Optimising an antibody Fv against the Streptomyces IS402-like domain protein

The target is an insertion element IS402-like domain-containing protein from Streptomyces (possibly one domain of it): MEALARRLVPDAMWAAAGPLLPDRRPRPQGGGRAAADARAVLVAVVYVVTSGCAWQHLPPSFGVSVPTAHRWFTRWTGADLWRNLCEATSHDPALADWTRAIQECAARRVHT
The binder is an antibody Fv, and this is the first template, heavy chain then light: VH: EVKLLESGGGLVQPGGSQKLSCAASGFDFSDSWMSWVRQAPGKGLEWIGEILLTPSLINYTPSLKDKFIISRDNAKNTLYLQMSKVRSEDTALYYCARNQYLAPEYWGQGTTLTVSS VL: DIVMTQAAFSNPVTLGTSASISCRSSKSLLTSNGLNLLYWYLQKPGQSPQLLIYQGSYRVSGVPDRFSSSGSGTDFTLRISRVEAEDVGVYYCAQGLDESFTFGGGTKLEIK

Residues are numbered straight along each chain as shown, not in an antibody scheme. H: and L: mark the binder's heavy and light chains; residues without a prefix belong to the target. Every structure and every effect on binding here is computed, not measured, so read each one as a prediction.

The site is mostly helical, with loops at its edge. It offers a greasy surface (Leu4, Leu8, Tyr47, Phe62, Trp98, Ala101), two basic residues (Arg7 and Arg108), and a stretch around Pro59, Pro60 and Ser61. In the starting model the heavy chain covers most of the greasy part. H:Trp33 sits among Leu4, Leu8, Tyr47 and Ser51, H:Leu53 lies against Thr50, Trp98 and Ala101, and H:Glu50 forms a salt bridge with Arg7. The light chain covers the proline stretch, using L:Leu35, L:Gln55 and L:Tyr58.

Each step below tries one or more edits on the template, which is the best design so far.

1. The first edit is H:Leu102Ile, in CDR-H3. It would seem that H:Leu102Ile leaves predicted affinity for the target lower, so the template stays as it is. H:Leu102 nestles among Leu4, Tyr47, Pro59 and Phe62, a greasy pocket that suits a greasy side chain. Isoleucine is just as greasy and the same size, only branched closer to the backbone. The model doesn't place the new side chain reliably, so the contacts can't say why the prediction drops.

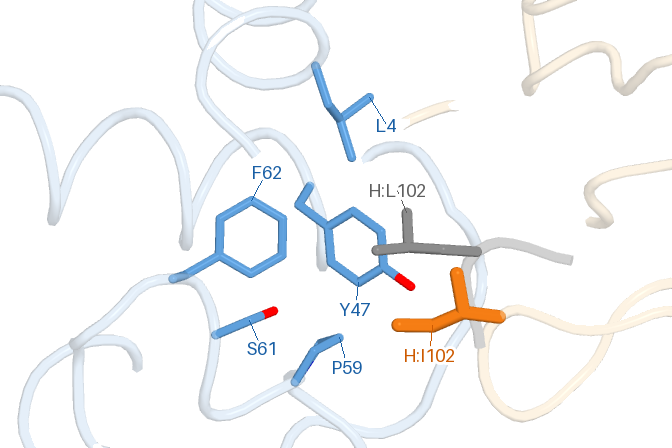
H:Leu102Ile, with the old side chain in gray, the new one in orange and target residues Leu4, Tyr47, Pro59, Ser61 and Phe62 in blue. In every panel, a dashed line is a polar contact in that particular model; the description keeps to bonds found in a majority of the models.

2. Next is L:Leu35Val, in CDR-L1. For binding to the target, L:Leu35Val is predicted to be strongly beneficial, and it goes into the template. Leucine rests on Pro60 and Ser61, and valine rests on the same two residues. What changes is the size: valine is still greasy but shorter, which may let the light chain settle better here. Around it, L:Thr31 now touches Met1, L:Asn33 touches Gly63 and L:Gln55 touches Pro59, while H:Asp31 loses its contact with Cys105.

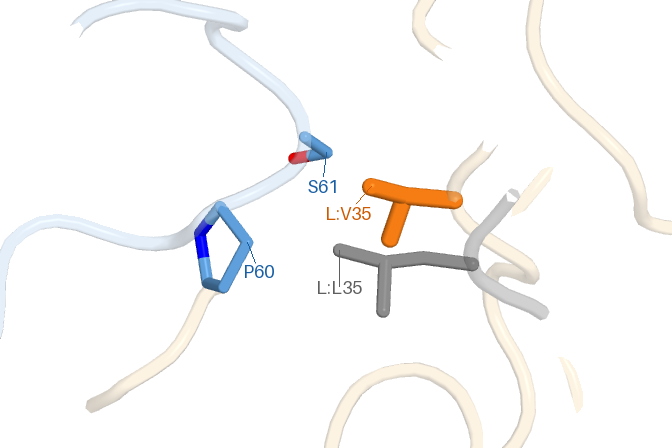
L:Leu35Val, old and new side chains, beside target residues Pro60 and Ser61.

3. This step pairs L:Tyr54Met, in the framework, with L:Tyr58Thr, in CDR-L2. Checked L:Tyr54Met/L:Tyr58Thr in silico; looks like a binder downgrade, and the template is unchanged. Before the edits, L:Tyr58 lies against Pro60 and L:Tyr54 just grazes it. Afterwards neither position holds a steady contact with the target. An aromatic ring is a good partner for a proline, and threonine is much smaller, so losing that contact is a likely cause. The edits came together, though, so the blame can't be divided. A salt bridge between H:Glu50 and Arg7 appears in the new model but doesn't rescue the result.

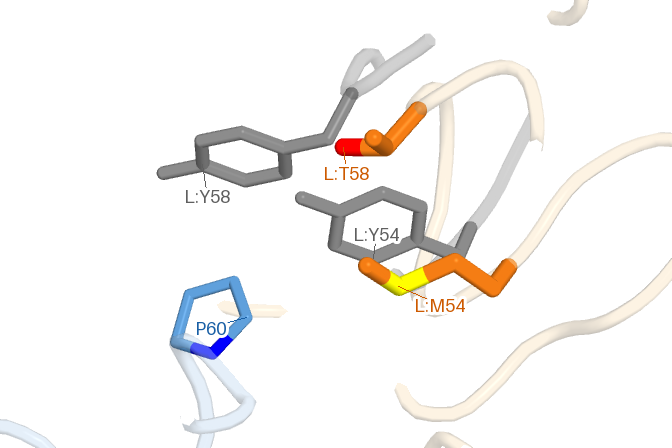
L:Tyr54Met and L:Tyr58Thr, old and new side chains, beside target residue Pro60.

4. H:Leu102Ile comes up again, this time on the template that carries L:Val35. What H:Leu102Ile does here, basically, is leave predicted binding as it was, and the template keeps leucine. In this model leucine touches Met1 as well as Leu4, Tyr47, Pro59 and Phe62. Isoleucine gives up Met1 and keeps the other four, and the backbone at position 102 gains a hydrogen bond to Tyr47. The H:Glu50 salt bridge with Arg7 also shows up. The swap of one greasy side chain for another of equal size probably changes little, which makes the drop in step 1 look less like a firm rule.

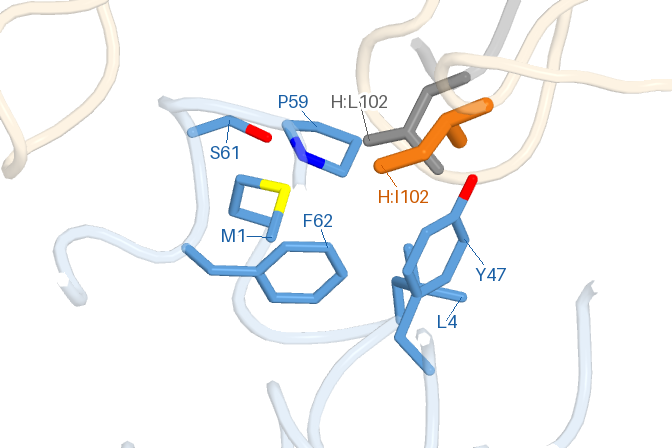
H:Leu102Ile on the updated template, old and new side chains, with target residues Met1, Leu4, Tyr47, Pro59, Ser61 and Phe62.

5. Now H:Leu52Ile, in CDR-H2. Scored H:Leu52Ile. Verdict: predicted neutral, and the template stays put. H:Leu52 has no steady contact with the target, and isoleucine manages only a marginal one with Trp98. A conservative swap at a position that does so little at the interface has little to gain or lose.

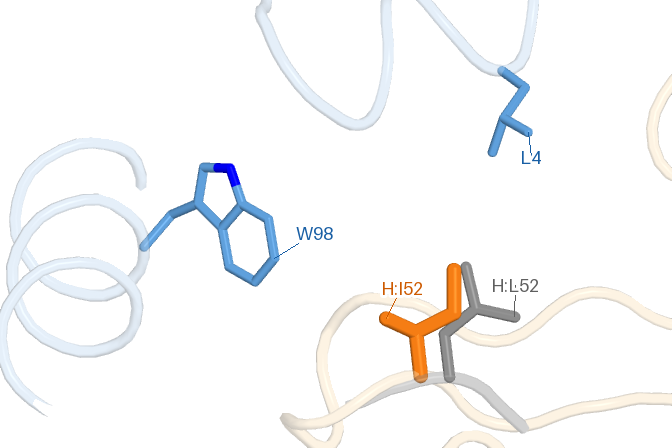
H:Leu52Ile, old and new side chains, with target residues Leu4 and Trp98.

6. Two edits arrive together: H:Thr54Val in CDR-H2 and L:Thr31Lys in CDR-L1. With H:Thr54Val/L:Thr31Lys, this binder is predicted to grip the target better, and both edits join the template. H:Thr54 sits on Trp98; valine stays there and also reaches Asp97. L:Thr31 touches Met1; the longer lysine touches Met1 and Ser61. Valine is greasier than threonine, which plausibly suits the face of a tryptophan, but this step can't say which edit matters more. Other contacts shift too. H:Glu50 pairs with Arg7, H:Gln100 hydrogen-bonds to the backbone of Ser51, and the backbone of H:Tyr101 hydrogen-bonds to Tyr47. On the other side of the ledger, L:Asn33 loses Gly63 and L:Leu37 loses Met1.

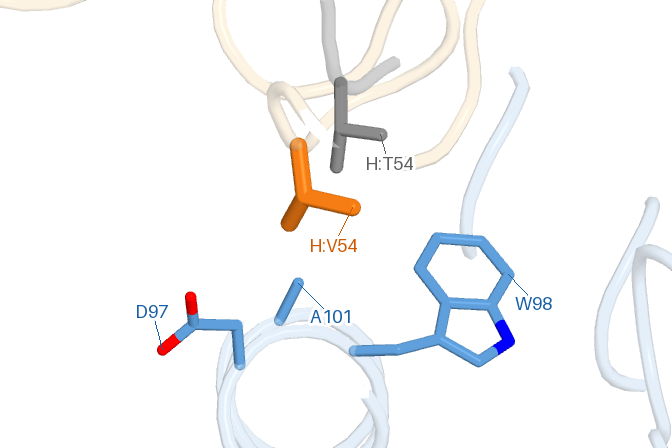
H:Thr54Val, old and new side chains, with target residues Asp97, Trp98 and Ala101.

7. H:Leu102Ile gets another look, on the newest template. It would seem that H:Leu102Ile leaves predicted affinity for the target where it was, so leucine stays. Both side chains touch the same four residues: Leu4, Tyr47, Pro59 and Phe62. Nearby, H:Leu57 picks up Arg7 and L:Gln55 picks up Pro60, with no visible benefit. The pocket seems to want a greasy side chain of this size and to care less about where it branches.

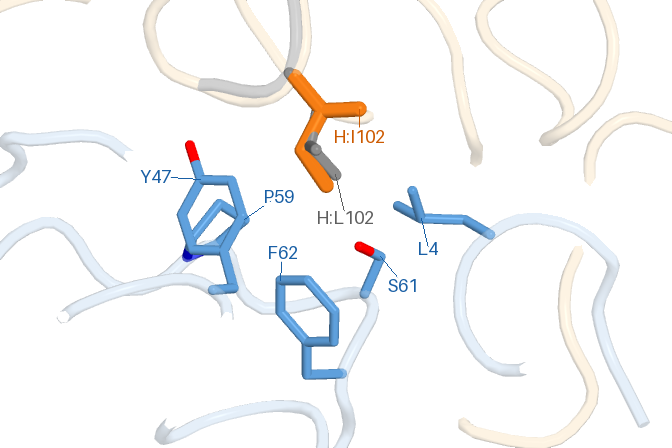
H:Leu102Ile on the newest template, old and new side chains, with target residues Leu4, Tyr47, Pro59, Ser61 and Phe62.

8. This step joins L:Val35Arg, in CDR-L1, with L:Tyr54Gln, in the framework. For binding to the target, L:Val35Arg/L:Tyr54Gln is predicted to be severely detrimental, and the template is left alone. L:Val35 is the small greasy residue resting on Pro60 and Ser61, and L:Tyr54 only skims Pro60. Neither replacement gets a trustworthy position in the model, so there are no new contacts to read. A long, charged arginine is a poor stand-in for a compact greasy side chain, which may be much of the problem, but the glutamine can't be cleared.

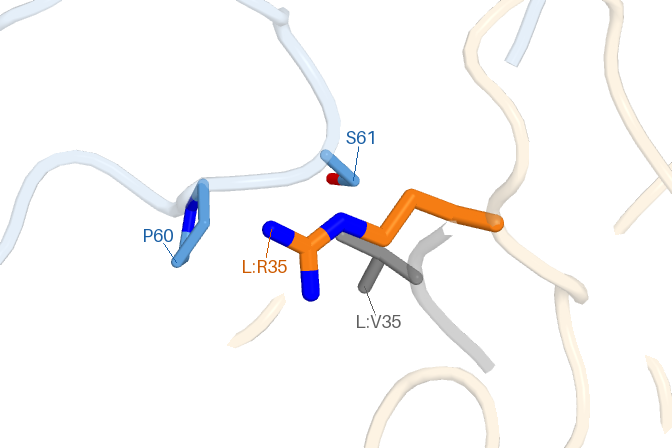
L:Val35Arg, old and new side chains, beside target residues Pro60 and Ser61.

9. The pair here is H:Leu53Trp, in CDR-H2, and L:Tyr54Phe, in the framework. Checked H:Leu53Trp/L:Tyr54Phe in silico; looks like a major binder downgrade, so the template doesn't change. H:Leu53 fits against Thr50, Trp98 and Ala101. Tryptophan leaves Trp98 and Ala101 and instead meets Tyr47, Thr50 and Ser51, with a hydrogen bond to Thr50. L:Phe54 does settle on Pro60. The whole binder shifts on the target, however, and H:Trp33 loses Leu8 and its hydrogen bond to the backbone of Thr50, while H:Asp31 loses its backbone pairing with Gly52. Tryptophan is much bulkier than leucine, so it probably can't use the same space, though the two edits weren't tested apart.

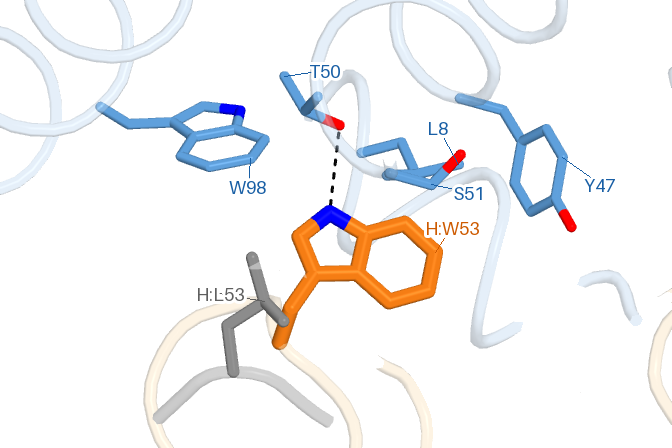
H:Leu53Trp, with the old binder laid onto the new pose, and target residues Leu8, Tyr47, Thr50, Ser51 and Trp98.

10. L:Asp98Glu, in CDR-L3, is next. What L:Asp98Glu does, basically, is leave predicted binding as it was, and aspartate stays. In the template's model, L:Asp98 touches Ala3 and Leu4 and hydrogen-bonds to their backbone. Glutamate has the same charge but is one carbon longer, and it holds no steady contact. Losing those hydrogen bonds ought to cost something, and the contacts don't explain why the prediction doesn't move.

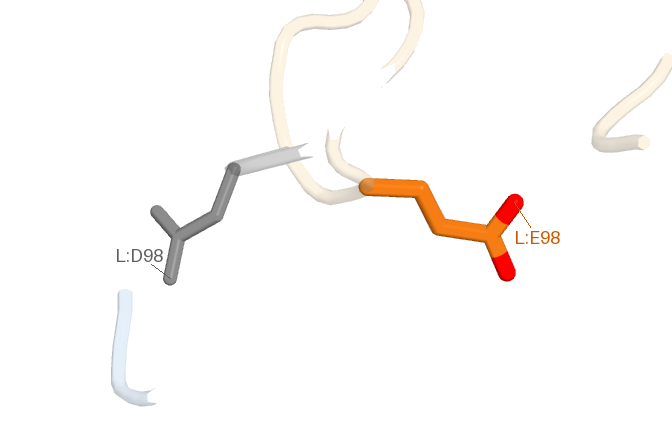
L:Asp98Glu, with the old binder laid onto the new pose; no target residue is close enough to be drawn.

11. H:Asp31Asn is in CDR-H1. Scored H:Asp31Asn. Verdict: predicted gain, and asparagine enters the template. H:Asp31 makes a salt bridge with Arg108, and its backbone pairs with the backbone of Gly52. Asparagine is nearly the same size but uncharged, so the salt bridge goes. In return, its side chain hydrogen-bonds to the backbone of Val49 and Thr50, it touches Cys105, and the Gly52 pairing survives. H:Trp33 also trades its hydrogen bond to the backbone of Thr50 for one to that residue's side chain. A neutral, polar amide may simply suit this stretch of exposed backbone better than a negative charge does.

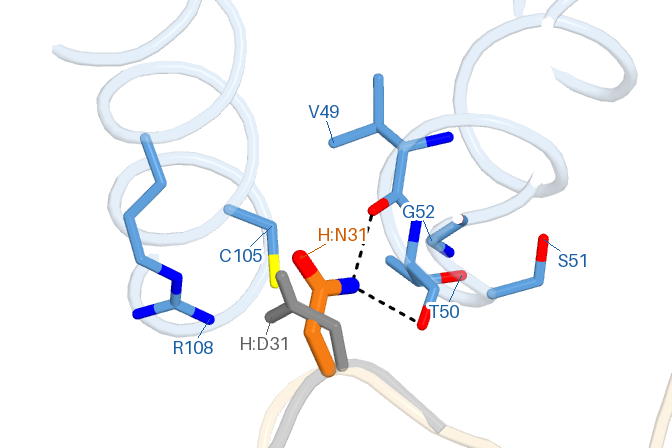
H:Asp31Asn, old and new side chains, with target residues Val49, Thr50, Ser51, Gly52, Cys105 and Arg108.

12. L:Lys31Ile returns to a position in CDR-L1 that was edited earlier. With L:Lys31Ile, this binder is predicted to grip the target about the same, so lysine is kept. Both side chains touch Met1 and Ser61. Isoleucine has no charge, so the positive charge of lysine probably isn't doing much here.

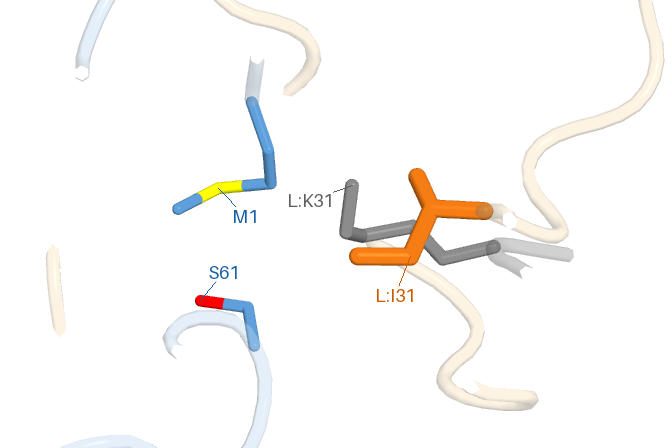
L:Lys31Ile, old and new side chains, beside target residues Met1 and Ser61.

13. Two light-chain edits come as a pair: L:Asn33His in CDR-L1 and L:Tyr58Arg in CDR-L2. It would seem that L:Asn33His/L:Tyr58Arg leaves predicted affinity for the target where it was, and the template keeps both original residues. L:Asn33 hydrogen-bonds to the backbone of Ser61; histidine drops that bond and touches Gly63 instead. Arginine at 58 still lies against Pro60, as the tyrosine does, while L:Gln55 loses its contact with Ser61. Arginine is long enough to keep covering the proline, which may help explain the even result, but one edit could be masking the other.

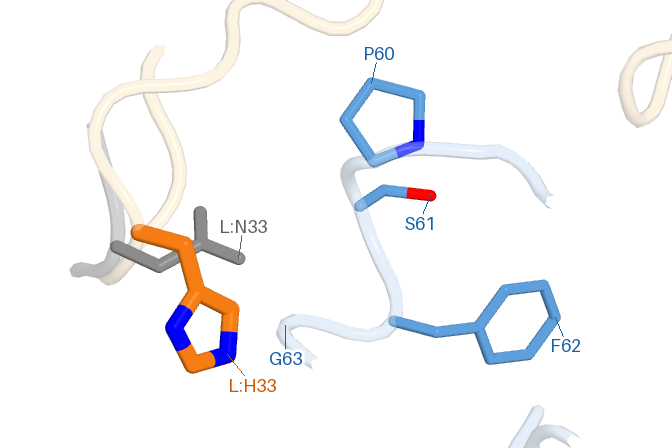
L:Asn33His, old and new side chains, with target residues Pro60, Ser61, Phe62 and Gly63.

14. Finally, L:Val35Ala, in CDR-L1. For binding to the target, L:Val35Ala is predicted to be neutral, and valine stays. Alanine is smaller still, yet it touches the same Pro60 and Ser61. A small greasy side chain seems to be enough here, with no sign that trimming below valine helps.

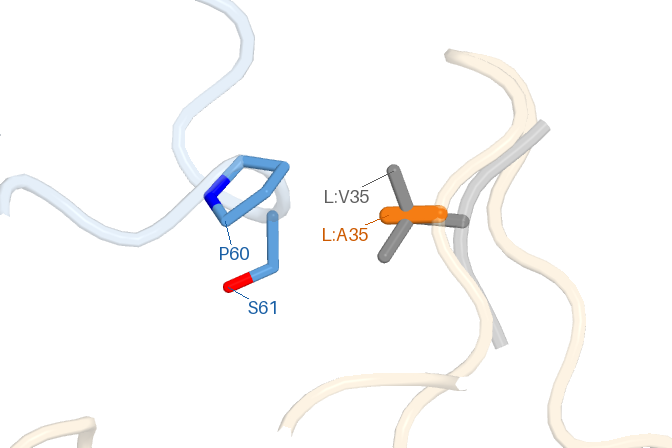
L:Val35Ala, old and new side chains, beside target residues Pro60 and Ser61.

The overall best is therefore the template from step 11, with L:Leu35Val, H:Thr54Val, L:Thr31Lys and H:Asp31Asn. It is predicted to bind far better than the starting design: VH: EVKLLESGGGLVQPGGSQKLSCAASGFDFSNSWMSWVRQAPGKGLEWIGEILLVPSLINYTPSLKDKFIISRDNAKNTLYLQMSKVRSEDTALYYCARNQYLAPEYWGQGTTLTVSS VL: DIVMTQAAFSNPVTLGTSASISCRSSKSLLKSNGVNLLYWYLQKPGQSPQLLIYQGSYRVSGVPDRFSSSGSGTDFTLRISRVEAEDVGVYYCAQGLDESFTFGGGTKLEIK

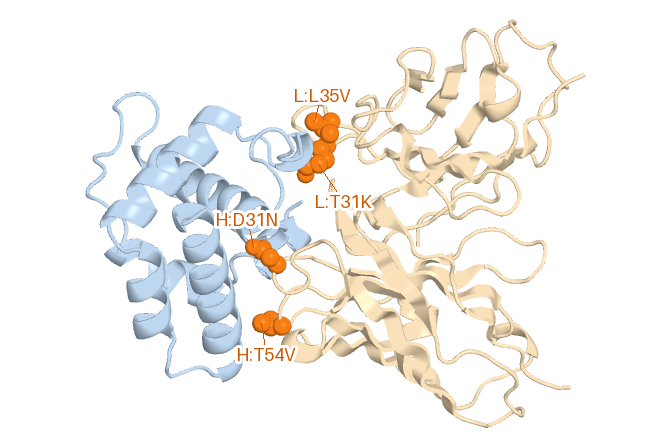
The whole final complex, target in pale blue and binder in pale orange, with the side chains that differ from the start as orange spheres.

So what does this target want from a binder, going by the predictions? On the heavy chain, they favor greasy side chains over the greasy surface: H:Trp33 among Leu4, Leu8, Tyr47 and Ser51, leucine at 53 against Trp98 and Ala101, and leucine at 102, where isoleucine comes out even in two of three tries. Valine at 54 looks good against Trp98, though it arrived alongside L:Lys31. Asparagine at 31 has the clearest support of the polar choices, since it was tested alone. H:Glu50 is well placed to pair with Arg7, and in the final model H:Asp28 pairs with Arg108; neither was edited, so their worth is untested.

On the light chain, keep position 35 small and greasy, as valine or alanine. Position 58 should cover Pro60, with tyrosine or perhaps arginine. Position 31 tolerates lysine or isoleucine against Met1 and Ser61.

As for what to avoid, the predictions warn against arginine at L:35, tryptophan at H:53 and a short threonine at L:58. Each of those was tried with a change at L:54, so the warnings are strong hints rather than isolated results.